Client: My target is a DUF2845 domain-containing protein from Pseudomonadaceae, possibly just one domain of it: MSPRPLLLLLLLATGTSQAASLRCGSALVSTGSTTHEVRGKCGDPLSVTPLGERQVTDGYGYRQVEFVEEWAYGPWNGMLYFLTFRGGRLDQVDSKRAN

My starting design is a 65-residue minibinder: SEEDLREAREYIEVAAREIRFILEAGDDDGAEEQIAEFLRDLRVAMKRRGVSVEEALAYLASLLA

How does it sit?

Consultant: The structures and outcomes here are all predictions, with no measured affinities behind them. Two binder helices lie against the target's strands and loops. On the first, Glu10 hydrogen-bonds to target Ser21, while Tyr11, Val14, Ala15 and Glu18 surround target Arg23. Further along, Phe21 meets target Met79 and Arg97, and Ile22 touches target Asn77. The second helix, from Gln34 to Arg48, reaches target Asn77, Arg23, Gly25 and Ser26.

Client: For the opening round, does the binder gain or lose affinity with alanine 15 to lysine and glutamate 18 to lysine?

Consultant: It loses a lot of predicted affinity, and no reliable pose emerges. Ala15 rests against target Arg23, and Glu18 salt-bridges that arginine and hydrogen-bonds to target Tyr81. Two lysines there probably repel the arginine.

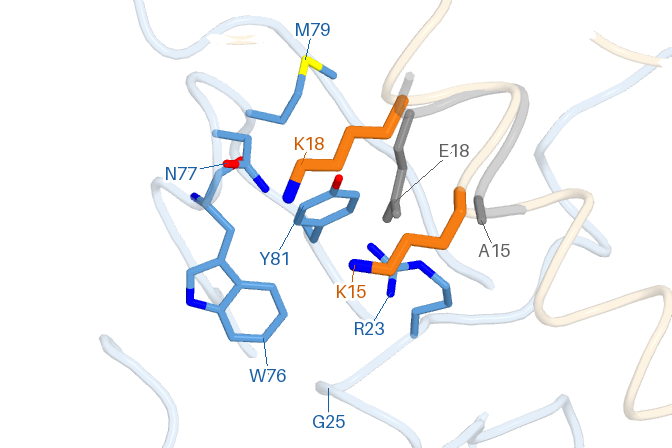
Lys15 and Lys18 overlaid near target Arg23 and Tyr81, with old side chains gray, new ones orange and target residues blue. Here and below, any dashes link polar atoms that lie close in one sampled model; a bond that most other predictions lack is treated as absent in the text.

Client: Up, down or flat for valine 14 to histidine with glutamine 34 to tyrosine?

Consultant: Sharply down in the model, with no trustworthy placement. Val14 sits against target Arg23, and Gln34 against target Asn77. Either new ring might crowd its neighbor.

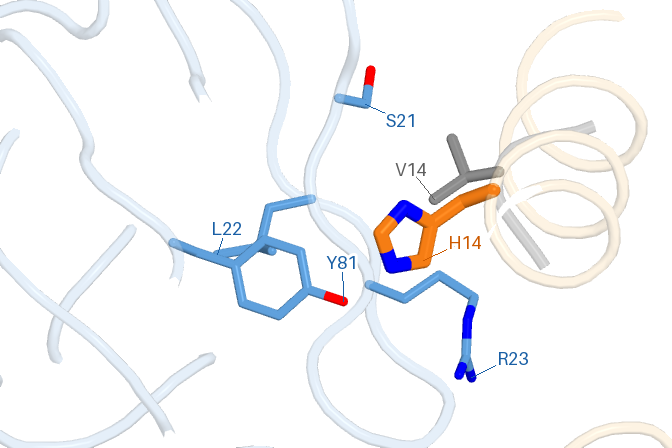
Valine 14 to histidine, overlaid near target Ser21 and Arg23.

Client: Does tyrosine 11 to asparagine with phenylalanine 21 to glutamate raise, lower or preserve binding?

Consultant: It lowers predicted binding greatly, leaving the pose uncertain. Tyr11 covers target Arg23, Ser26 and Leu28, hydrogen-bonding to the arginine and the target's Gly25 backbone. Asparagine probably cannot span that patch, though Phe21's ring against target Met79 goes too.

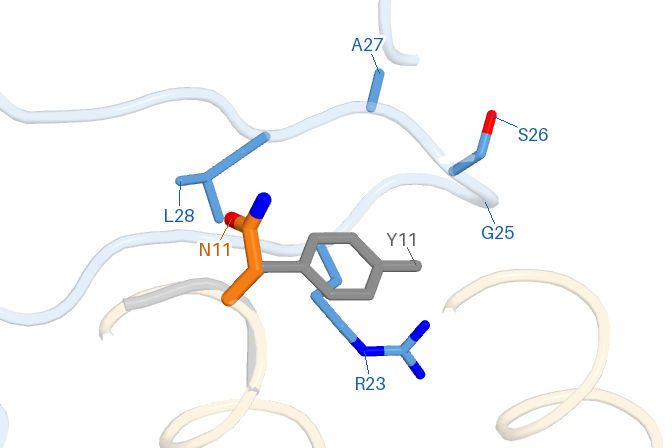
Tyrosine 11 to asparagine, overlaid near target Arg23, Ser26 and Leu28.

Client: Would glutamate 7 to aspartate and tyrosine 11 to aspartate strengthen or weaken binding?

Consultant: They are predicted to weaken it severely, with no dependable pose. Glu7 only grazes target Leu28, so I suspect position 11, where a short, charged group replaces a broad ring.

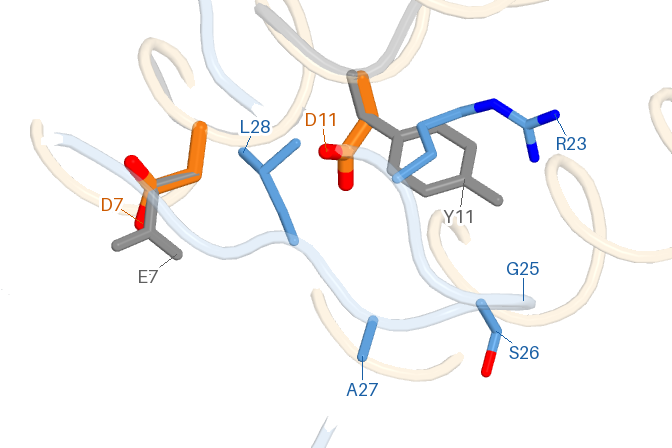
Asp7 and Asp11 overlaid near target Arg23 and Leu28.

Client: Is valine 14 to threonine with phenylalanine 38 to isoleucine a gain or a loss?

Consultant: A large predicted loss, without a credible pose. Both original residues lean on target Arg23, and Phe38 also meets target Asn77. Threonine may make a snug nonpolar contact too polar, but this pair cannot separate the effects.

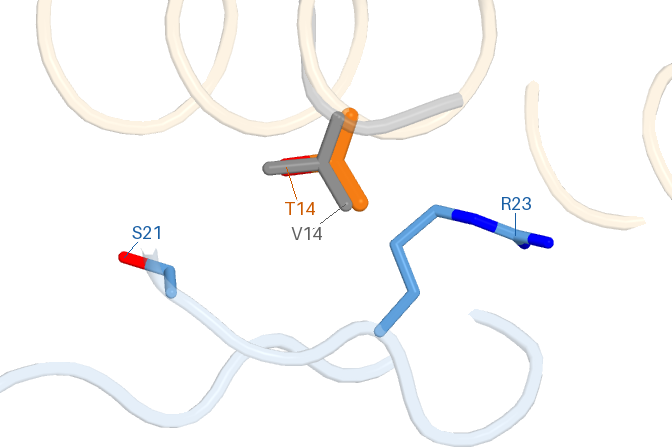
Valine 14 to threonine, overlaid near target Ser21 and Arg23.

Client: Which direction for phenylalanine 21 to glutamine and aspartate 41 to serine?

Consultant: Far down, by prediction, and the placement is unresolved. Phe21 lies on target Met79 and Asp41 on target Gly25. Removing an acid from the vicinity of target Arg23 could contribute.

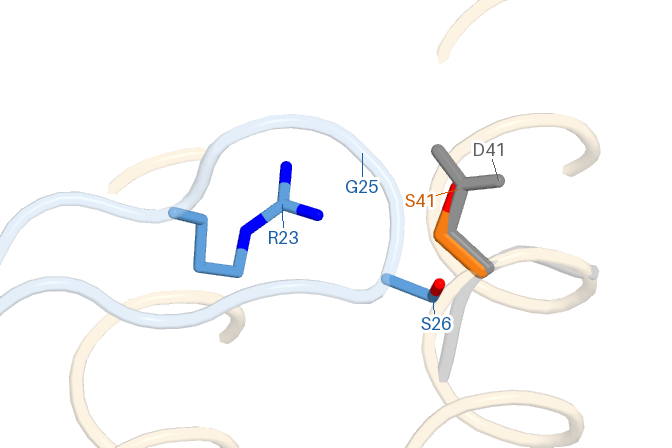
Aspartate 41 to serine, overlaid near target Arg23, Gly25 and Ser26.

Client: What do phenylalanine 38 to serine and arginine 48 to leucine do?

Consultant: They preserve predicted binding, in a shifted pose. Ser38 trades ring packing for hydrogen bonds to target Arg23. Leu48 loses the hydrogen bond to target Ser26, but binder Arg49 picks up that serine's backbone, perhaps compensating. Phe21's backbone bond to target Arg97 disappears. The starting design remains the current lead.

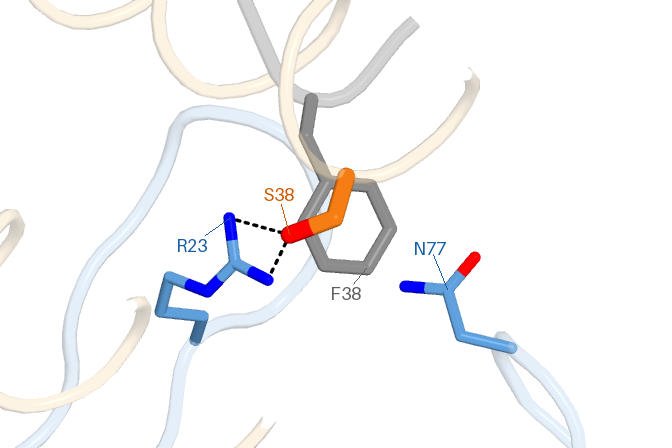
Phenylalanine 38 to serine, near target Arg23 and Asn77.

Client: Stronger or weaker with tyrosine 11 to phenylalanine and alanine 45 to isoleucine?

Consultant: Predicted to be much weaker, with no convincing pose. Position 11 loses its hydrogen-bonding hydroxyl, while Ala45, which touches target Ser26, becomes bulky and branched. Either could be responsible.

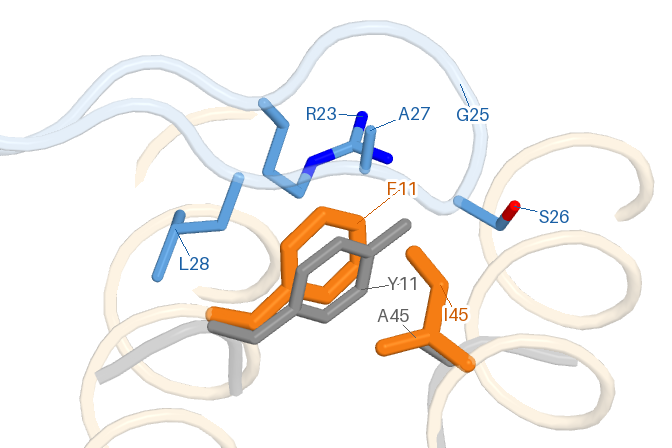
Phe11 and Ile45 overlaid near target Arg23, Ser26 and Leu28.

Client: Does affinity gain from glutamate 10 to serine and tyrosine 11 to tryptophan?

Consultant: Predicted affinity falls steeply, and the pose is in doubt. Serine shortens Glu10's reach toward target Ser21 and Leu28, and tryptophan may be too big for Tyr11's place.

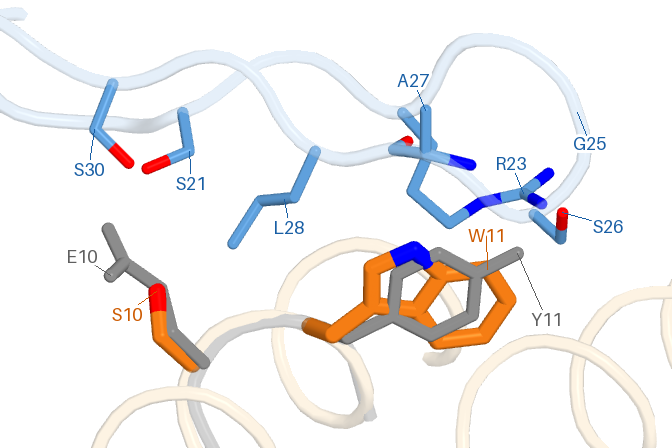
Ser10 and Trp11 overlaid near target Ser21, Arg23 and Leu28.

Client: Up or down for tyrosine 11 to glycine with isoleucine 22 to arginine?

Consultant: Well down in the prediction, with no settled placement. Glycine removes the ring and tends to loosen helices, while arginine puts a charge where Ile22 touches target Asn77.

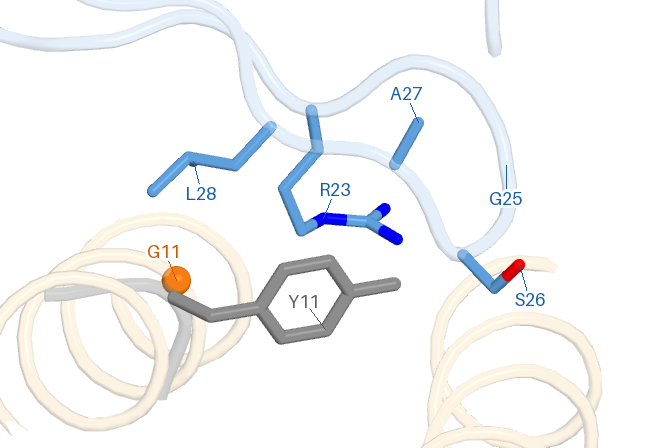
Tyrosine 11 to glycine, overlaid near target Arg23, Ser26 and Leu28.

Client: How does binding respond to alanine 15 to glutamate and arginine 48 to isoleucine?

Consultant: The pair lowers predicted binding heavily and yields no reliable pose. Isoleucine cannot hydrogen-bond to target Ser26, but neither could the tolerated leucine. Glutamate may therefore be too large for Ala15's spot beside target Arg23, despite its complementary charge.

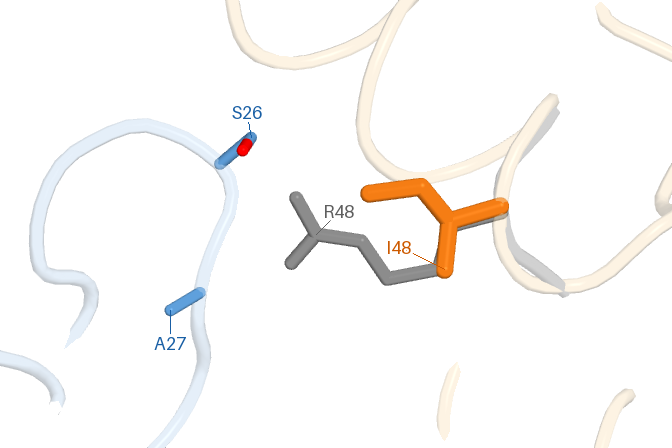
Arginine 48 to isoleucine, overlaid near target Ser26 and Ala27.

Client: Do phenylalanine 21 to glutamate and phenylalanine 38 to isoleucine strengthen or weaken it?

Consultant: They are predicted to strengthen it greatly, making this the current lead. Glu21 adds a salt bridge to target Arg97 while still meeting target Met79. Ile38 keeps Phe38's contact with target Arg23 but leaves target Asn77. Asp41 now salt-bridges that arginine, perhaps given room by the smaller neighbor. Ala15's contact and Glu18's bond to target Tyr81 are lost.

Neither swap can take sole credit. Both appeared in earlier losses, which casts suspicion on their partners then, Asn11 and Thr14.

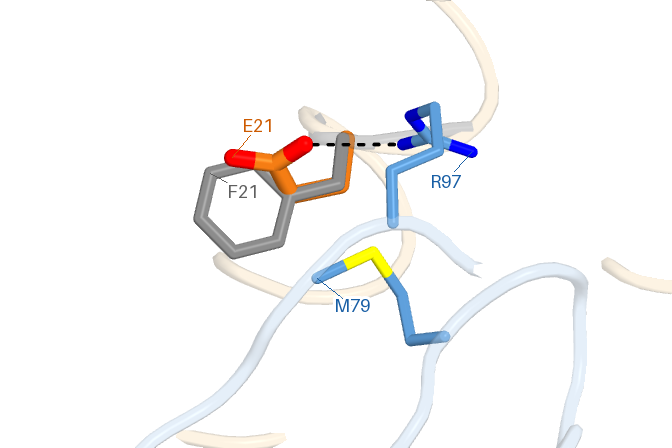
Phenylalanine 21 to glutamate, with the old binder overlaid, near target Met79 and Arg97.

Client: On that design, is glutamate 18 to leucine with glutamate 55 to aspartate a gain or a loss?

Consultant: A major predicted loss, with no trustworthy pose. Glu55, on the third helix, has no lasting target contact, so the likelier cause is removing Glu18's salt bridge to target Arg23.

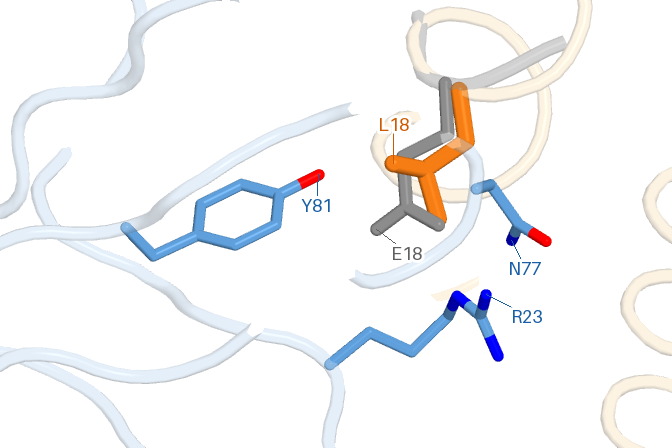
Glutamate 18 to leucine, overlaid near target Arg23 and Tyr81.

Client: Up, down or flat for tyrosine 11 to phenylalanine and alanine 58 to arginine?

Consultant: Clearly up in the model, so this becomes the current lead. Phe11 gives up tyrosine's hydrogen bonds and its touch on target Ala27, but still covers target Arg23, Ser26 and Leu28. Asp41 and Arg48 make new contacts with that serine, while Ile38 leaves the arginine. Position 58, on the third helix, stays off the target, though it could act indirectly.

The ring appears to matter more than the hydroxyl. The earlier loss with Phe11 may reflect Ile45 or the different background.

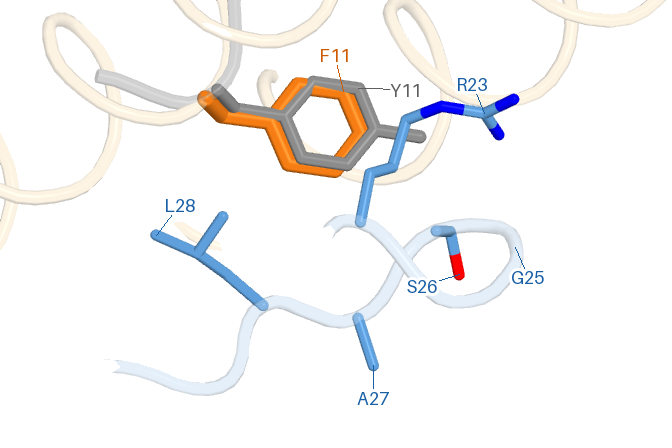
Tyrosine 11 to phenylalanine, near target Arg23, Ser26 and Leu28.

Client: Do glutamate 10 to alanine and alanine 15 to serine raise, lower or preserve binding?

Consultant: They preserve it, as modelled, and are not kept. Ala10 merely brushes target Gln18, Ser21 and Leu28, so Glu10's hydrogen bond seems dispensable. Ser15 just reaches target Arg23.

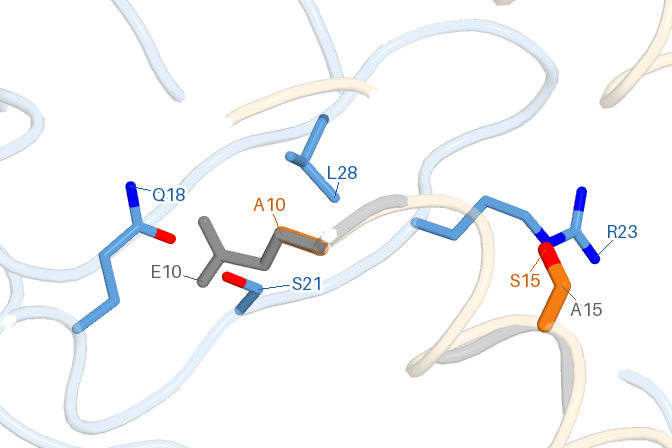
Ala10 and Ser15, with the old binder overlaid, near target Ser21, Arg23 and Leu28.

Client: Stronger or weaker with glutamate 13 to alanine and glutamate 21 to methionine?

Consultant: Neither; predicted binding stays about the same, and the current lead stands. Position 13 stays clear of the target. Met21 loses the salt bridge but still lies against target Met79 and keeps the backbone bond to target Arg97. That bridge alone is thus unlikely to explain the earlier large gain.

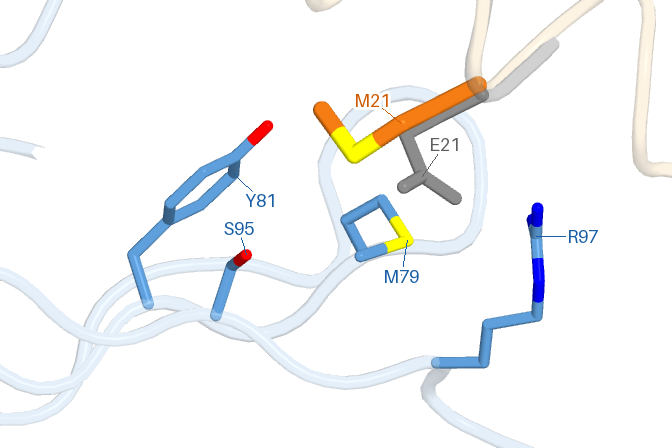
Glutamate 21 to methionine, near target Met79 and Arg97.

Client: Does it gain or lose with glutamate 21 to arginine and isoleucine 22 to valine?

Consultant: It loses heavily in predicted affinity, with no dependable placement. Arg21 would face target Arg97, probably turning attraction into repulsion, and valine may also thin the contact with target Asn77.

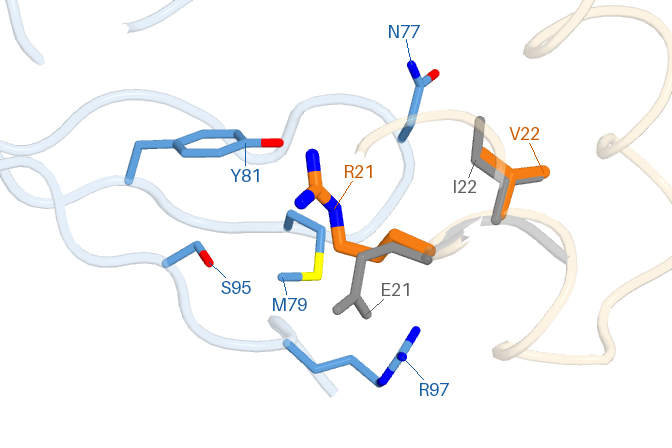
Arg21 and Val22 overlaid near target Asn77, Met79 and Arg97.

Client: Which way for glutamate 13 to threonine and arginine 48 to glutamate?

Consultant: Flat, by prediction, so neither is carried forward. Position 13 remains off the interface. Glu48 only skims target Ser26, suggesting that Arg48's hydrogen bonds there are optional.

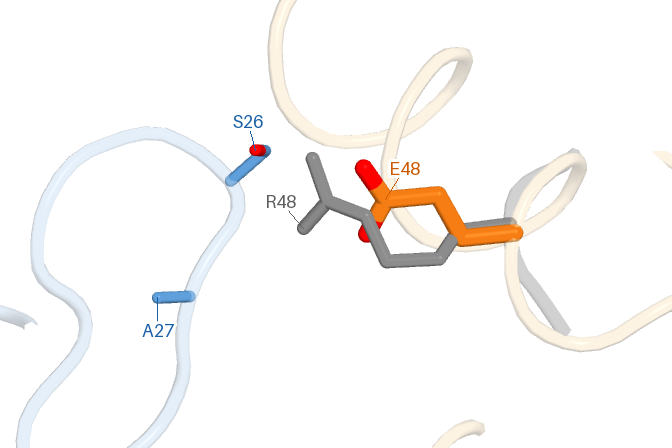
Arginine 48 to glutamate, near target Ser26 and Ala27.

Client: And what does glutamate 13 to threonine do alongside valine 14 to tyrosine?

Consultant: It lowers predicted binding sharply. Thr13 was just tolerated, which implicates Tyr14. Its ring adds target Leu22 and Leu28 to valine's contacts with target Ser21 and Arg23, but the binder shifts and Glu10 loses its contacts. The ring probably wedges the helix out of place.

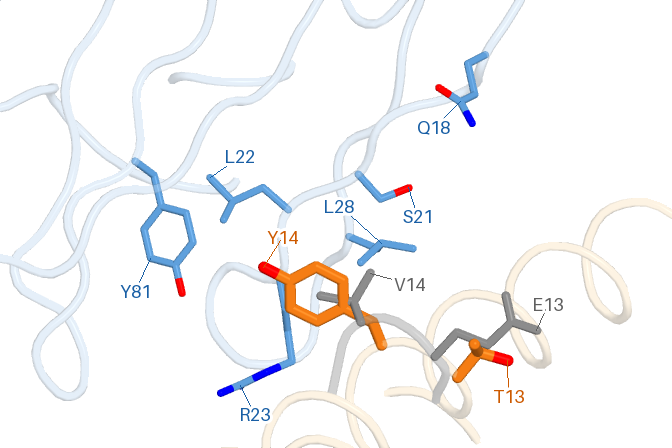
Tyr14 and Thr13, near target Ser21, Leu22, Arg23 and Leu28.

Client: Which design comes out best overall?

Consultant: The one carrying Phe11, Glu21, Ile38 and Arg58. It has a confidently modelled interface and is predicted to bind far better than the start: SEEDLREAREFIEVAAREIREILEAGDDDGAEEQIAEILRDLRVAMKRRGVSVEEALRYLASLLA

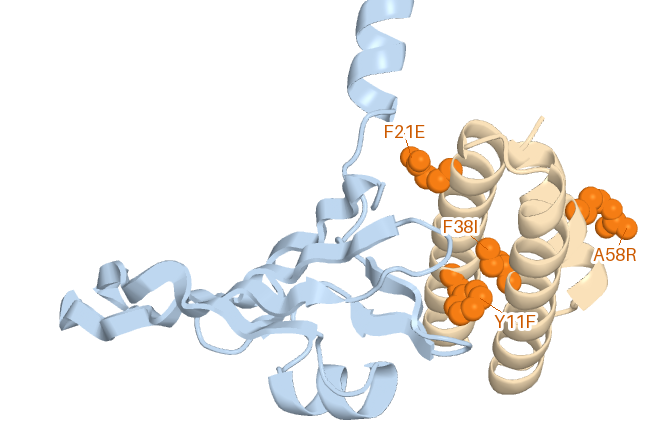
The final complex, with the target pale blue, the binder pale orange and changed side chains as orange spheres.

Client: So what does this target want from a binder?

Consultant: The predictions favor surrounding target Arg23 with acids at binder positions 18 and 41, compact valine at 14, and a phenyl ring at 11 that also covers target Ser26 and Leu28. Position 21 accepts glutamate or methionine against target Met79, and isoleucine at 22 and 38 suits the best design. Positions 10, 13 and 48 look flexible.

They disfavor positive charges facing target Arg23 or Arg97, rings or threonine at 14, small residues or tryptophan at 11, and probably bulk at 15 and 45. Since every swap came with a partner, these individual preferences remain inferences.